Scientist: How does a nanobody grip a surface where a few leucines lie among many charged side chains, mostly acidic? That is the problem at this site on a Trm112 family protein from Pirellulaceae.

Target: MIDEKLLKWVRCPITGQNLHPADDSLLTALNEKISAGDLRDRSDQLVGESLQGGLVSENAEYLYPVRGGIPSLVADAAIELGD

Starting nanobody: DVQLQASGGGSVQAGGSLRLSCVASQNISSLFPMGWYRQVPGSQRERVALIMGDYKYLAGSVEGRFTISRDNAKNSIYLQMNNLKPEDSAVYYCRAKDRRPYWGQGTQVTVSS

The predicted pose of the binder on its target:
Amino acid sequence: MIDEKLLKWVRCPITGQNLHPADDSLLTALNEKISAGDLRDRSDQLVGESLQGGLVSENAEYLYPVRGGIPSLVADAAIELGD
Amino acid sequence: DVQLQASGGGSVQAGGSLRLSCVASQNISSLFPMGWYRQVPGSQRERVALIMGDYKYLAGSVEGRFTISRDNAKNSIYLQMNNLKPEDSAVYYCRAKDRRPYWGQGTQVTVSS
């Protein structure tokens, strides 16, 4: 679980937009794709580890994985949501 | 290849409603991201809605007025557009993308005041 105080200080590294925690329906959908070997990040690397959480841009273009309460806030780690 | 067929556009007065439909040419997984985009001449396409599994997203400018849904038996998604405003006038495109994008043809929505 990411500290909610930090959310107001972090921005999407690609768009500059605010980030919000991903809801359960999004995580479930992405984790099913991960389990099937069907999810890649922006660096075209297979995402092999399930997501414990995510930070989503306001326009729902990008999700940044959160594992162990630590977000991967870099453009290359982003997951494009339906582009 | 997946082919998408969008329909349901037309002309309505402000405050009216329209329902857009997008039919895929073959069965696709409910996890296959699908959505609606719109474009006004001279502007970039903007995402209006996204559906992936049970996840749904609607742009802030249409939240509360538009609803996206899926009917897996018909290989279709829908955009229900209520309380339409002149600002909603655009060509609307259906899109599906997992690794490769598939676009439907546009359907014109025109809202007069």
């Amino acid at each position: 679980m990411i500290d909610e105080k930090l959310l107001k200080w972090v921005r999407c590294p690609i768009t500059g937009q605010n980030l919000h925690p991903a809801d359960d329906s999004l995580l479930t959908a992405l984790n099913e794709k991960i389990s099937a070997g069907d999810l890649r990040d922006r660096s075209d690397q297979l995402v092999g580890e399930s997501l414990q959480g995510g930070l989503v841009s306001e326009n729902a273009e990008y999700l940044y994985p959160v594992r162990g309460g630590i977000p991967s806030l870099v453009a290359d780690a982003a997951i494009e949501l339906g582009d | 290849d997946v082919q998408l067929q969008a329909s349901g556009g037309g002309s309505v007065q402000a405050g009216g409603s329209l329902r857009l439909s997008c039919v895929a040419s073959q069965n696709i997984s409910s996890l296959f991201p699908m959505g609606w985009y719109r474009q006004v001449p001279g502007s970039q396409r903007e995402r209006v809605a996204l559906i992936m599994g049970d996840y749904k997203y609607l742009a802030g400018s249409v939240e509360g007025r538009f609803t996206i849904s899926r009917d897996n038996a018909k290989n279709s998604i829908y955009l229900q557009m209520n309380n339409l405003k002149p600002e909603d006038s655009a060509v609307y495109y259906c899109r599906a993308k997992d690794r490769r994008p598939y676009w439907g043809q546009g359907t014109q929505v025109t809202v007069s005041s």

Colleague: It has to cover the nonpolar patches while leaving each charge a partner or access to water. All structures and outcomes here are computed predictions, not assay results. Numbering is sequential along each chain and follows no antibody scheme.

Scientist: Does the binder swap Tyr55→Val improve predicted binding?

Colleague: No, it makes it far worse. In CDR2, Tyr55 rests against target Asp23, Ser25 and Leu26. The mutant has no reliable pose, perhaps because valine is too short to span that patch.

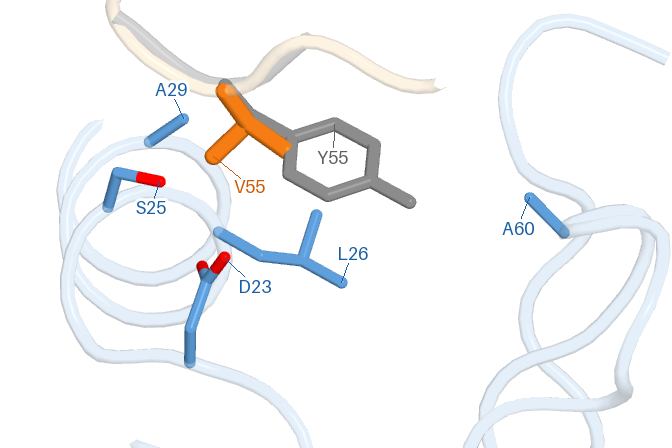
Tyr55→Val overlaid on the earlier pose near target Asp23, Ser25 and Leu26, with the old side chain gray, the new orange and target residues blue. Throughout, dashed lines are the polar contacts of just the one model drawn; only those that persist from model to model count as bonds in the text.

Scientist: Say we put Asp98→Ala into CDR3. Gain, loss, or no real change?

Colleague: No real change is predicted. A salt bridge to target Lys33 disappears, and alanine finds no lasting contact, so the bridge seems dispensable. The starting design remains our baseline.

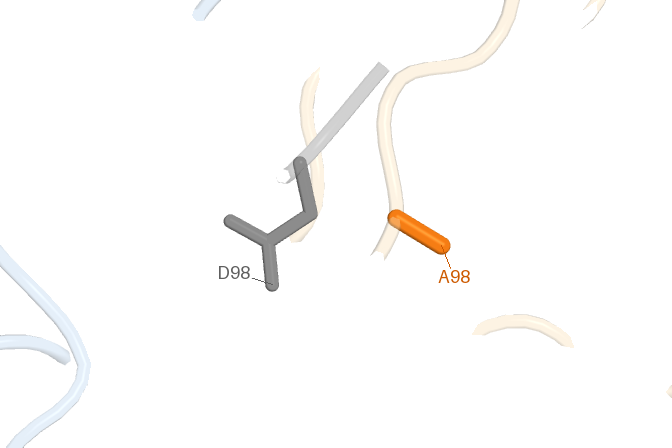
Asp98→Ala, with the old binder overlaid on the new pose.

Scientist: How does Leu31→Val/Leu50→Pro affect recognition?

Colleague: Predicted recognition suffers badly. Leu31 in CDR1 lies against target Ala29, Glu32 and Lys33, and Leu50 in CDR2 meets target Leu81. The mutant cannot be placed with confidence. Proline may distort the backbone, but the swaps' effects can't be separated.

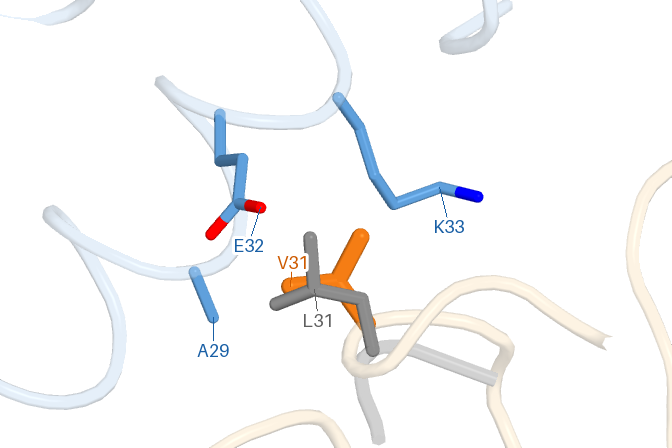
Leu31→Val beside target Ala29, Glu32 and Lys33.

Scientist: Is binding diminished in the Lys97→Tyr/Arg99→Tyr mutant?

Colleague: Yes, sharply, in the prediction. In CDR3, Lys97 touches target Asp83, while Arg99 has no steady partner. No convincing pose survives. Removing two positive charges near an acidic surface might contribute.

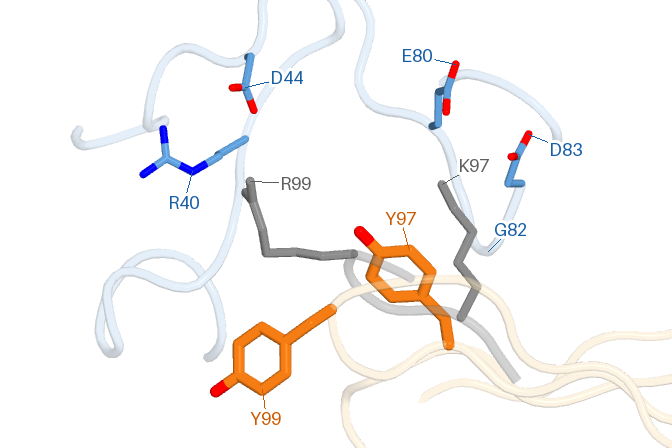
Lys97→Tyr/Arg99→Tyr overlaid on the earlier pose near target Arg40, Asp44, Glu80, Gly82 and Asp83.

Scientist: Is Tyr55→Ala/Arg95→Lys an improvement or a regression?

Colleague: A large predicted regression, with no dependable pose. Arg95 in CDR3 hydrogen-bonds to the backbone of target Gly82 and forms a salt bridge with target Asp83. Lysine keeps the charge but lacks arginine's forked array of donors. The Tyr55 ring goes too, so either loss could matter.

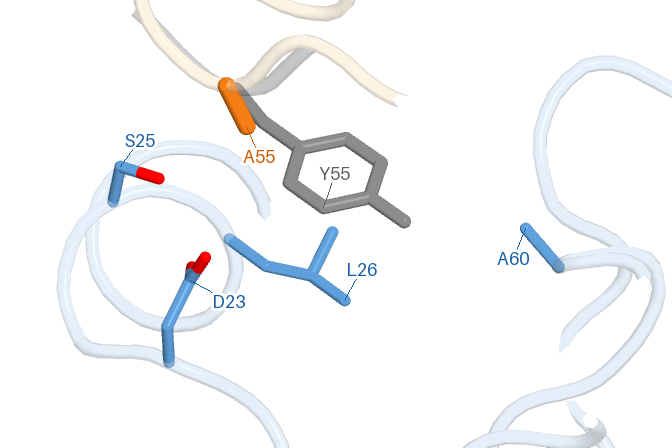
Tyr55→Ala overlaid on the earlier pose near target Asp23, Ser25 and Leu26.

Scientist: Would it bind better or worse after Tyr55→His/Arg95→Asn?

Colleague: Far worse, by prediction, and its placement is uncertain. Histidine offers target Leu26 a smaller, more polar ring, and neutral asparagine cannot form the salt bridge to target Asp83. Either could be responsible.

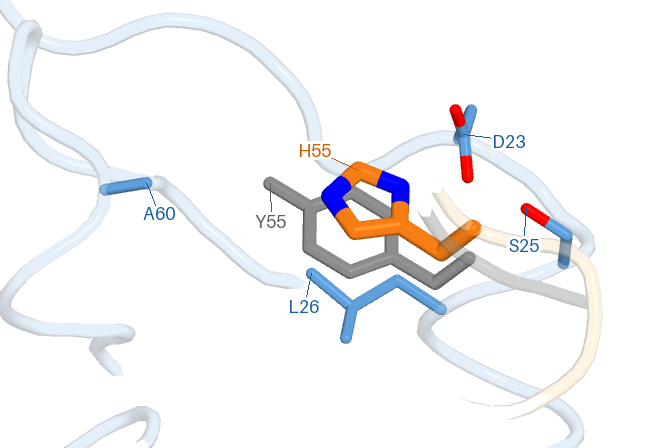
Tyr55→His beside target Asp23, Ser25 and Leu26.

Scientist: Does Arg95→Gln alone improve binding?

Colleague: No, predicted binding is worse. Glutamine touches target Asp83 and hydrogen-bonds to its backbone, but the salt bridge is gone. Binder Lys97 leaves Asp83 to take over the hydrogen bond to target Gly82, which binder Pro33 stops touching. That rearrangement apparently can't replace arginine.

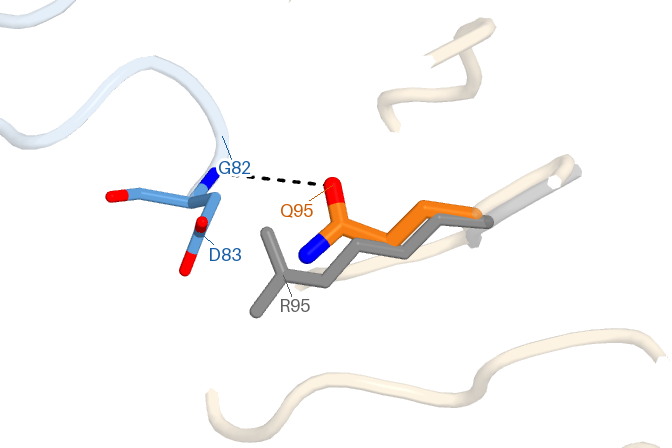
Arg95→Gln beside target Gly82 and Asp83.

Scientist: Say we put Tyr57→His into CDR2. Gain, loss, or no real change?

Colleague: A predicted gain, and this becomes the baseline. Both rings sit against target loop residues Asn59 and Ala60, so the contacts don't explain the difference.

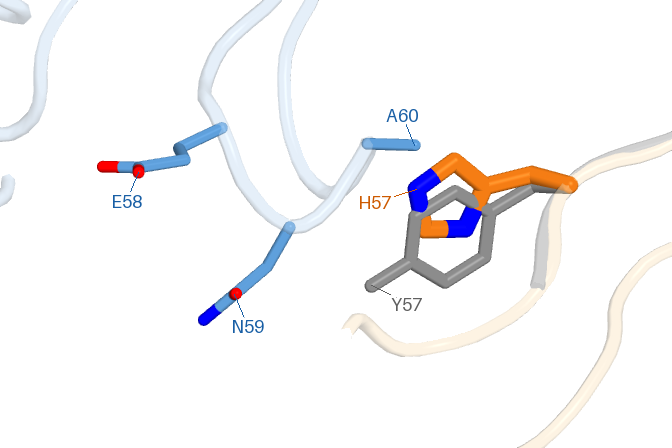
Tyr57→His beside target Glu58, Asn59 and Ala60.

Scientist: What does Leu50→Ala/Lys97→Tyr do to recognition?

Colleague: It suffers greatly in the model, with no trustworthy pose. In the baseline, Leu50 covers target Leu81 and Gly82, and Lys97 forms a salt bridge with target Asp83. Lost nonpolar bulk, lost charge or both could be the cause.

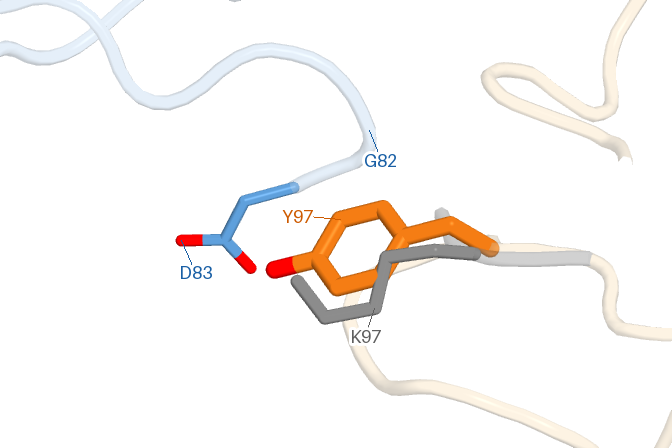
Lys97→Tyr overlaid on the earlier pose near target Gly82 and Asp83.

Scientist: Is binding diminished with Leu31→Thr?

Colleague: No, it is predicted to stay about the same. Threonine keeps contact with target Glu32 but gives up Ala29 and Lys33, suggesting that leucine's full reach along this helix isn't essential. The baseline keeps leucine.

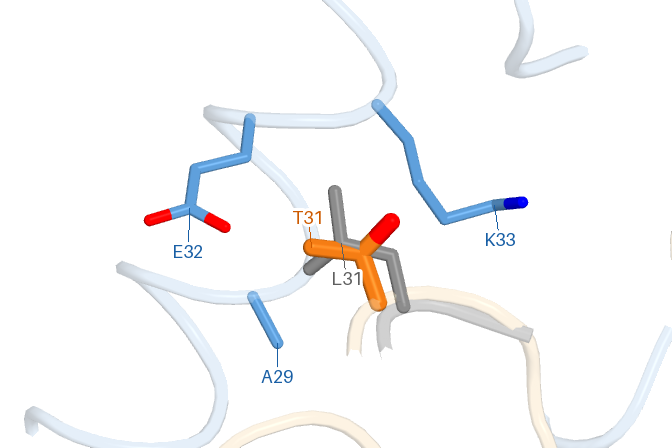
Leu31→Thr beside target Ala29, Glu32 and Lys33.

Scientist: Is Asp54→Asn/Lys97→Leu an improvement or a regression?

Colleague: A large predicted regression. CDR2 position 54 only grazes target Ser25 either way. Leu97 trades the salt bridge with target Asp83 for contact with target Gly82, which loses its packing against binder Pro33 and Leu50 and its hydrogen bond from Arg95. That disruption may outweigh new contacts from binder Met52 and Asp98 to target Ala29 and Lys33.

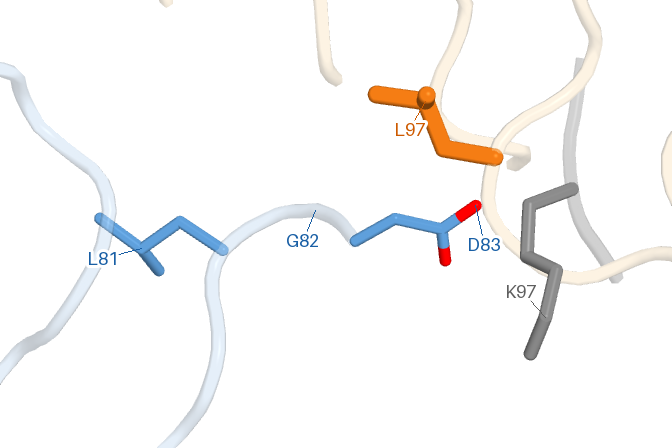
Lys97→Leu beside target Leu81, Gly82 and Asp83.

Scientist: Would it bind better or worse after Tyr55→Trp/Lys97→Trp?

Colleague: Better, the prediction says, and both swaps enter the baseline. Trp55 keeps target Ser25 and Leu26, loses Asp23, and reaches Ala60 and Leu81. Trp97 lies against target Asp83 without a salt bridge, and binder Pro33 now touches that residue too. The broader ring at 55 plausibly links nonpolar patches, though neither swap can be credited alone.

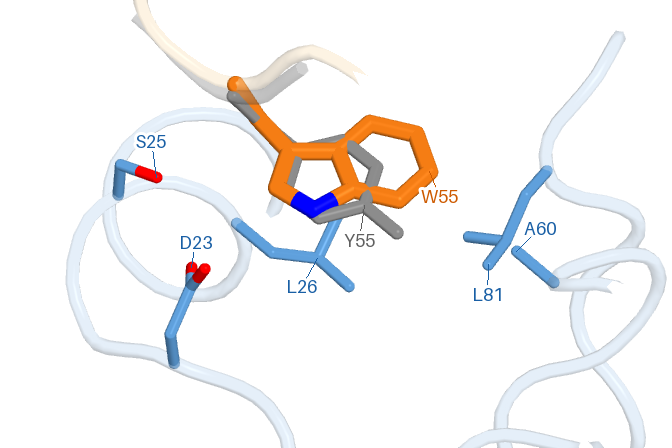
Tyr55→Trp among target Asp23, Ser25, Leu26, Ala60 and Leu81.

Scientist: Does Met52→Ile/Trp97→His improve binding?

Colleague: Yes, as modelled, and both are carried forward. CDR2 position 52 shifts from target Leu30 to Leu81, while His97 stays against target Asp83. Binder Phe32 gains target Lys33, and Trp55 picks up target Asp23. Branched isoleucine may fit the leucine well, and a polar ring may suit the acid, but their shares are unknown.

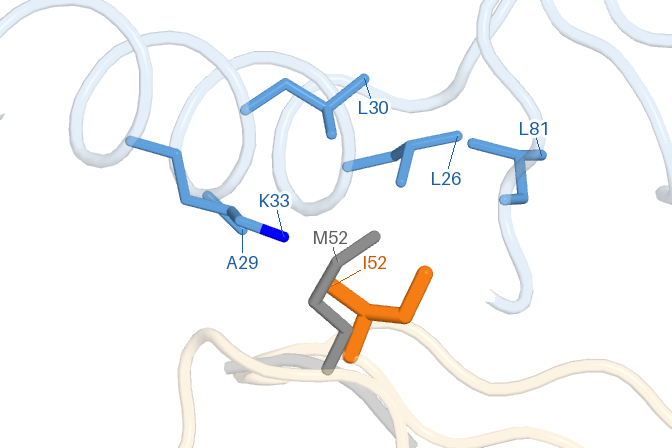
Met52→Ile near target Leu26, Leu30 and Leu81.

Scientist: Say we make Asp54→Asn alone. Gain, loss, or no real change?

Colleague: No real predicted change, so the baseline stands. Either residue just brushes target Ser25, and a new salt bridge between binder Arg99 and target Asp38 brings no evident benefit. This points to Lys97→Leu as the likelier culprit in the earlier pair, although the background differs.

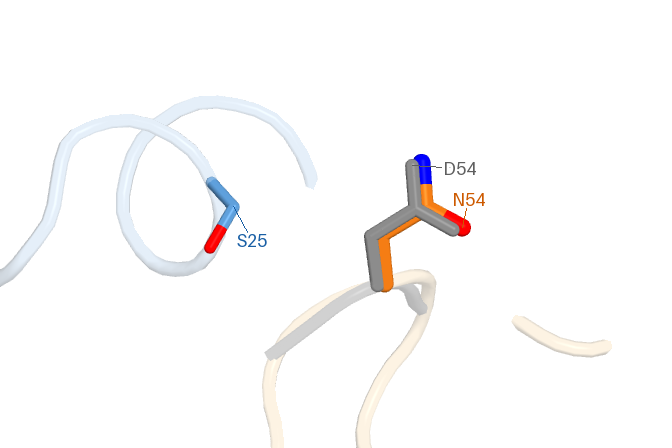
Asp54→Asn beside target Ser25.

Scientist: How does Pro33→Arg/Trp55→Phe affect recognition?

Colleague: Predicted recognition suffers severely. In CDR1, Pro33 lies against target Gly82 and Asp83, whereas arginine touches target Leu81 and hydrogen-bonds to the Glu80 backbone. Phe55 keeps target Asp23, Ser25 and Leu26 but loses Ala60. Binder Leu31 also leaves the target helix, despite new contacts from binder Phe32 and Tyr37. Losing proline's rigidity or tryptophan's reach may reseat the binder.

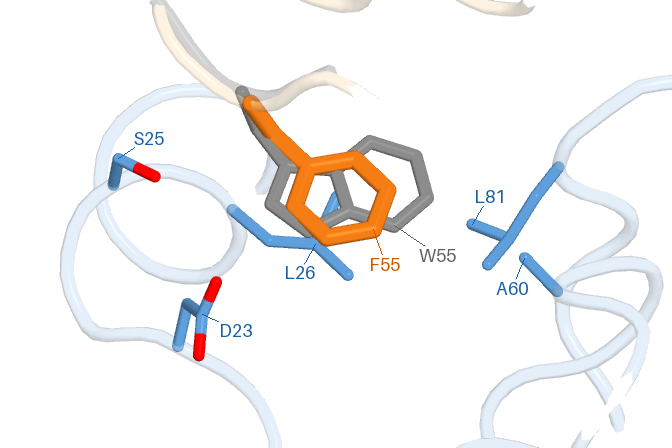
Trp55→Phe among target Asp23, Ser25, Leu26 and Ala60.

Scientist: Is binding diminished with His57→Gly?

Colleague: Yes, greatly, by prediction. Histidine leans on target Asn59 and Ala60, while glycine scarcely reaches Ala60. Binder Leu31 again loses its helix contacts, though Phe32 gains a backbone hydrogen bond to target Lys33. The ring may help seat the whole binder, or glycine may loosen CDR2.

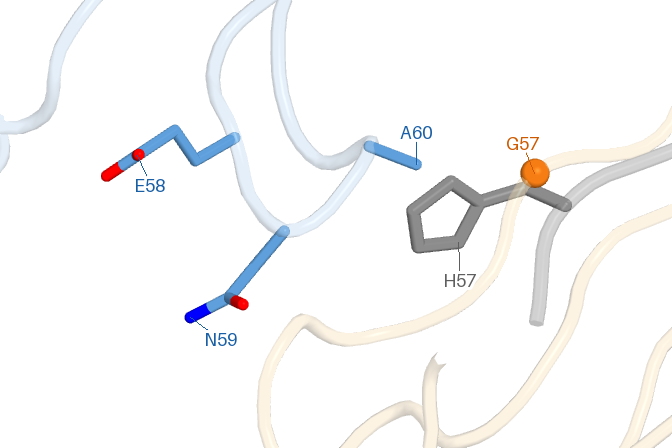
His57→Gly beside target Glu58, Asn59 and Ala60.

Scientist: Which design comes out best?

Colleague: The one carrying Met52→Ile/Tyr55→Trp/Tyr57→His/Lys97→His. It is predicted to bind far better than the start, with a confidently modelled interface.

Its sequence: DVQLQASGGGSVQAGGSLRLSCVASQNISSLFPMGWYRQVPGSQRERVALIIGDWKHLAGSVEGRFTISRDNAKNSIYLQMNNLKPEDSAVYYCRAHDRRPYWGQGTQVTVSS

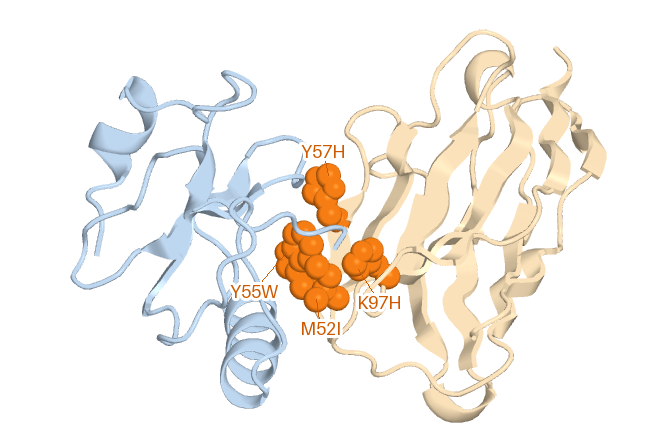
The final complex, with the target pale blue, the binder pale orange and side chains that differ from the start as orange spheres.

Scientist: So what does this target want from a binder?

Colleague: The predictions favor a broad aromatic at binder position 55, spanning target Leu26 and Ala60, and histidine at 57 against target Asn59 and Ala60. They favor arginine at 95, engaging target Gly82 and Asp83. The best design also covers target Leu81 with nonpolar Leu50 and Ile52, and sets Pro33 and His97 against target Asp83. Binder position 97 needn't carry a positive charge, while 31, 54 and 98 tolerate the swaps tried.

The predictions argue against valine at 55, glycine at 57 and glutamine at 95. Replacing Leu50 or Pro33, or putting tyrosine or leucine at 97, also looks risky, though that evidence comes only from paired swaps.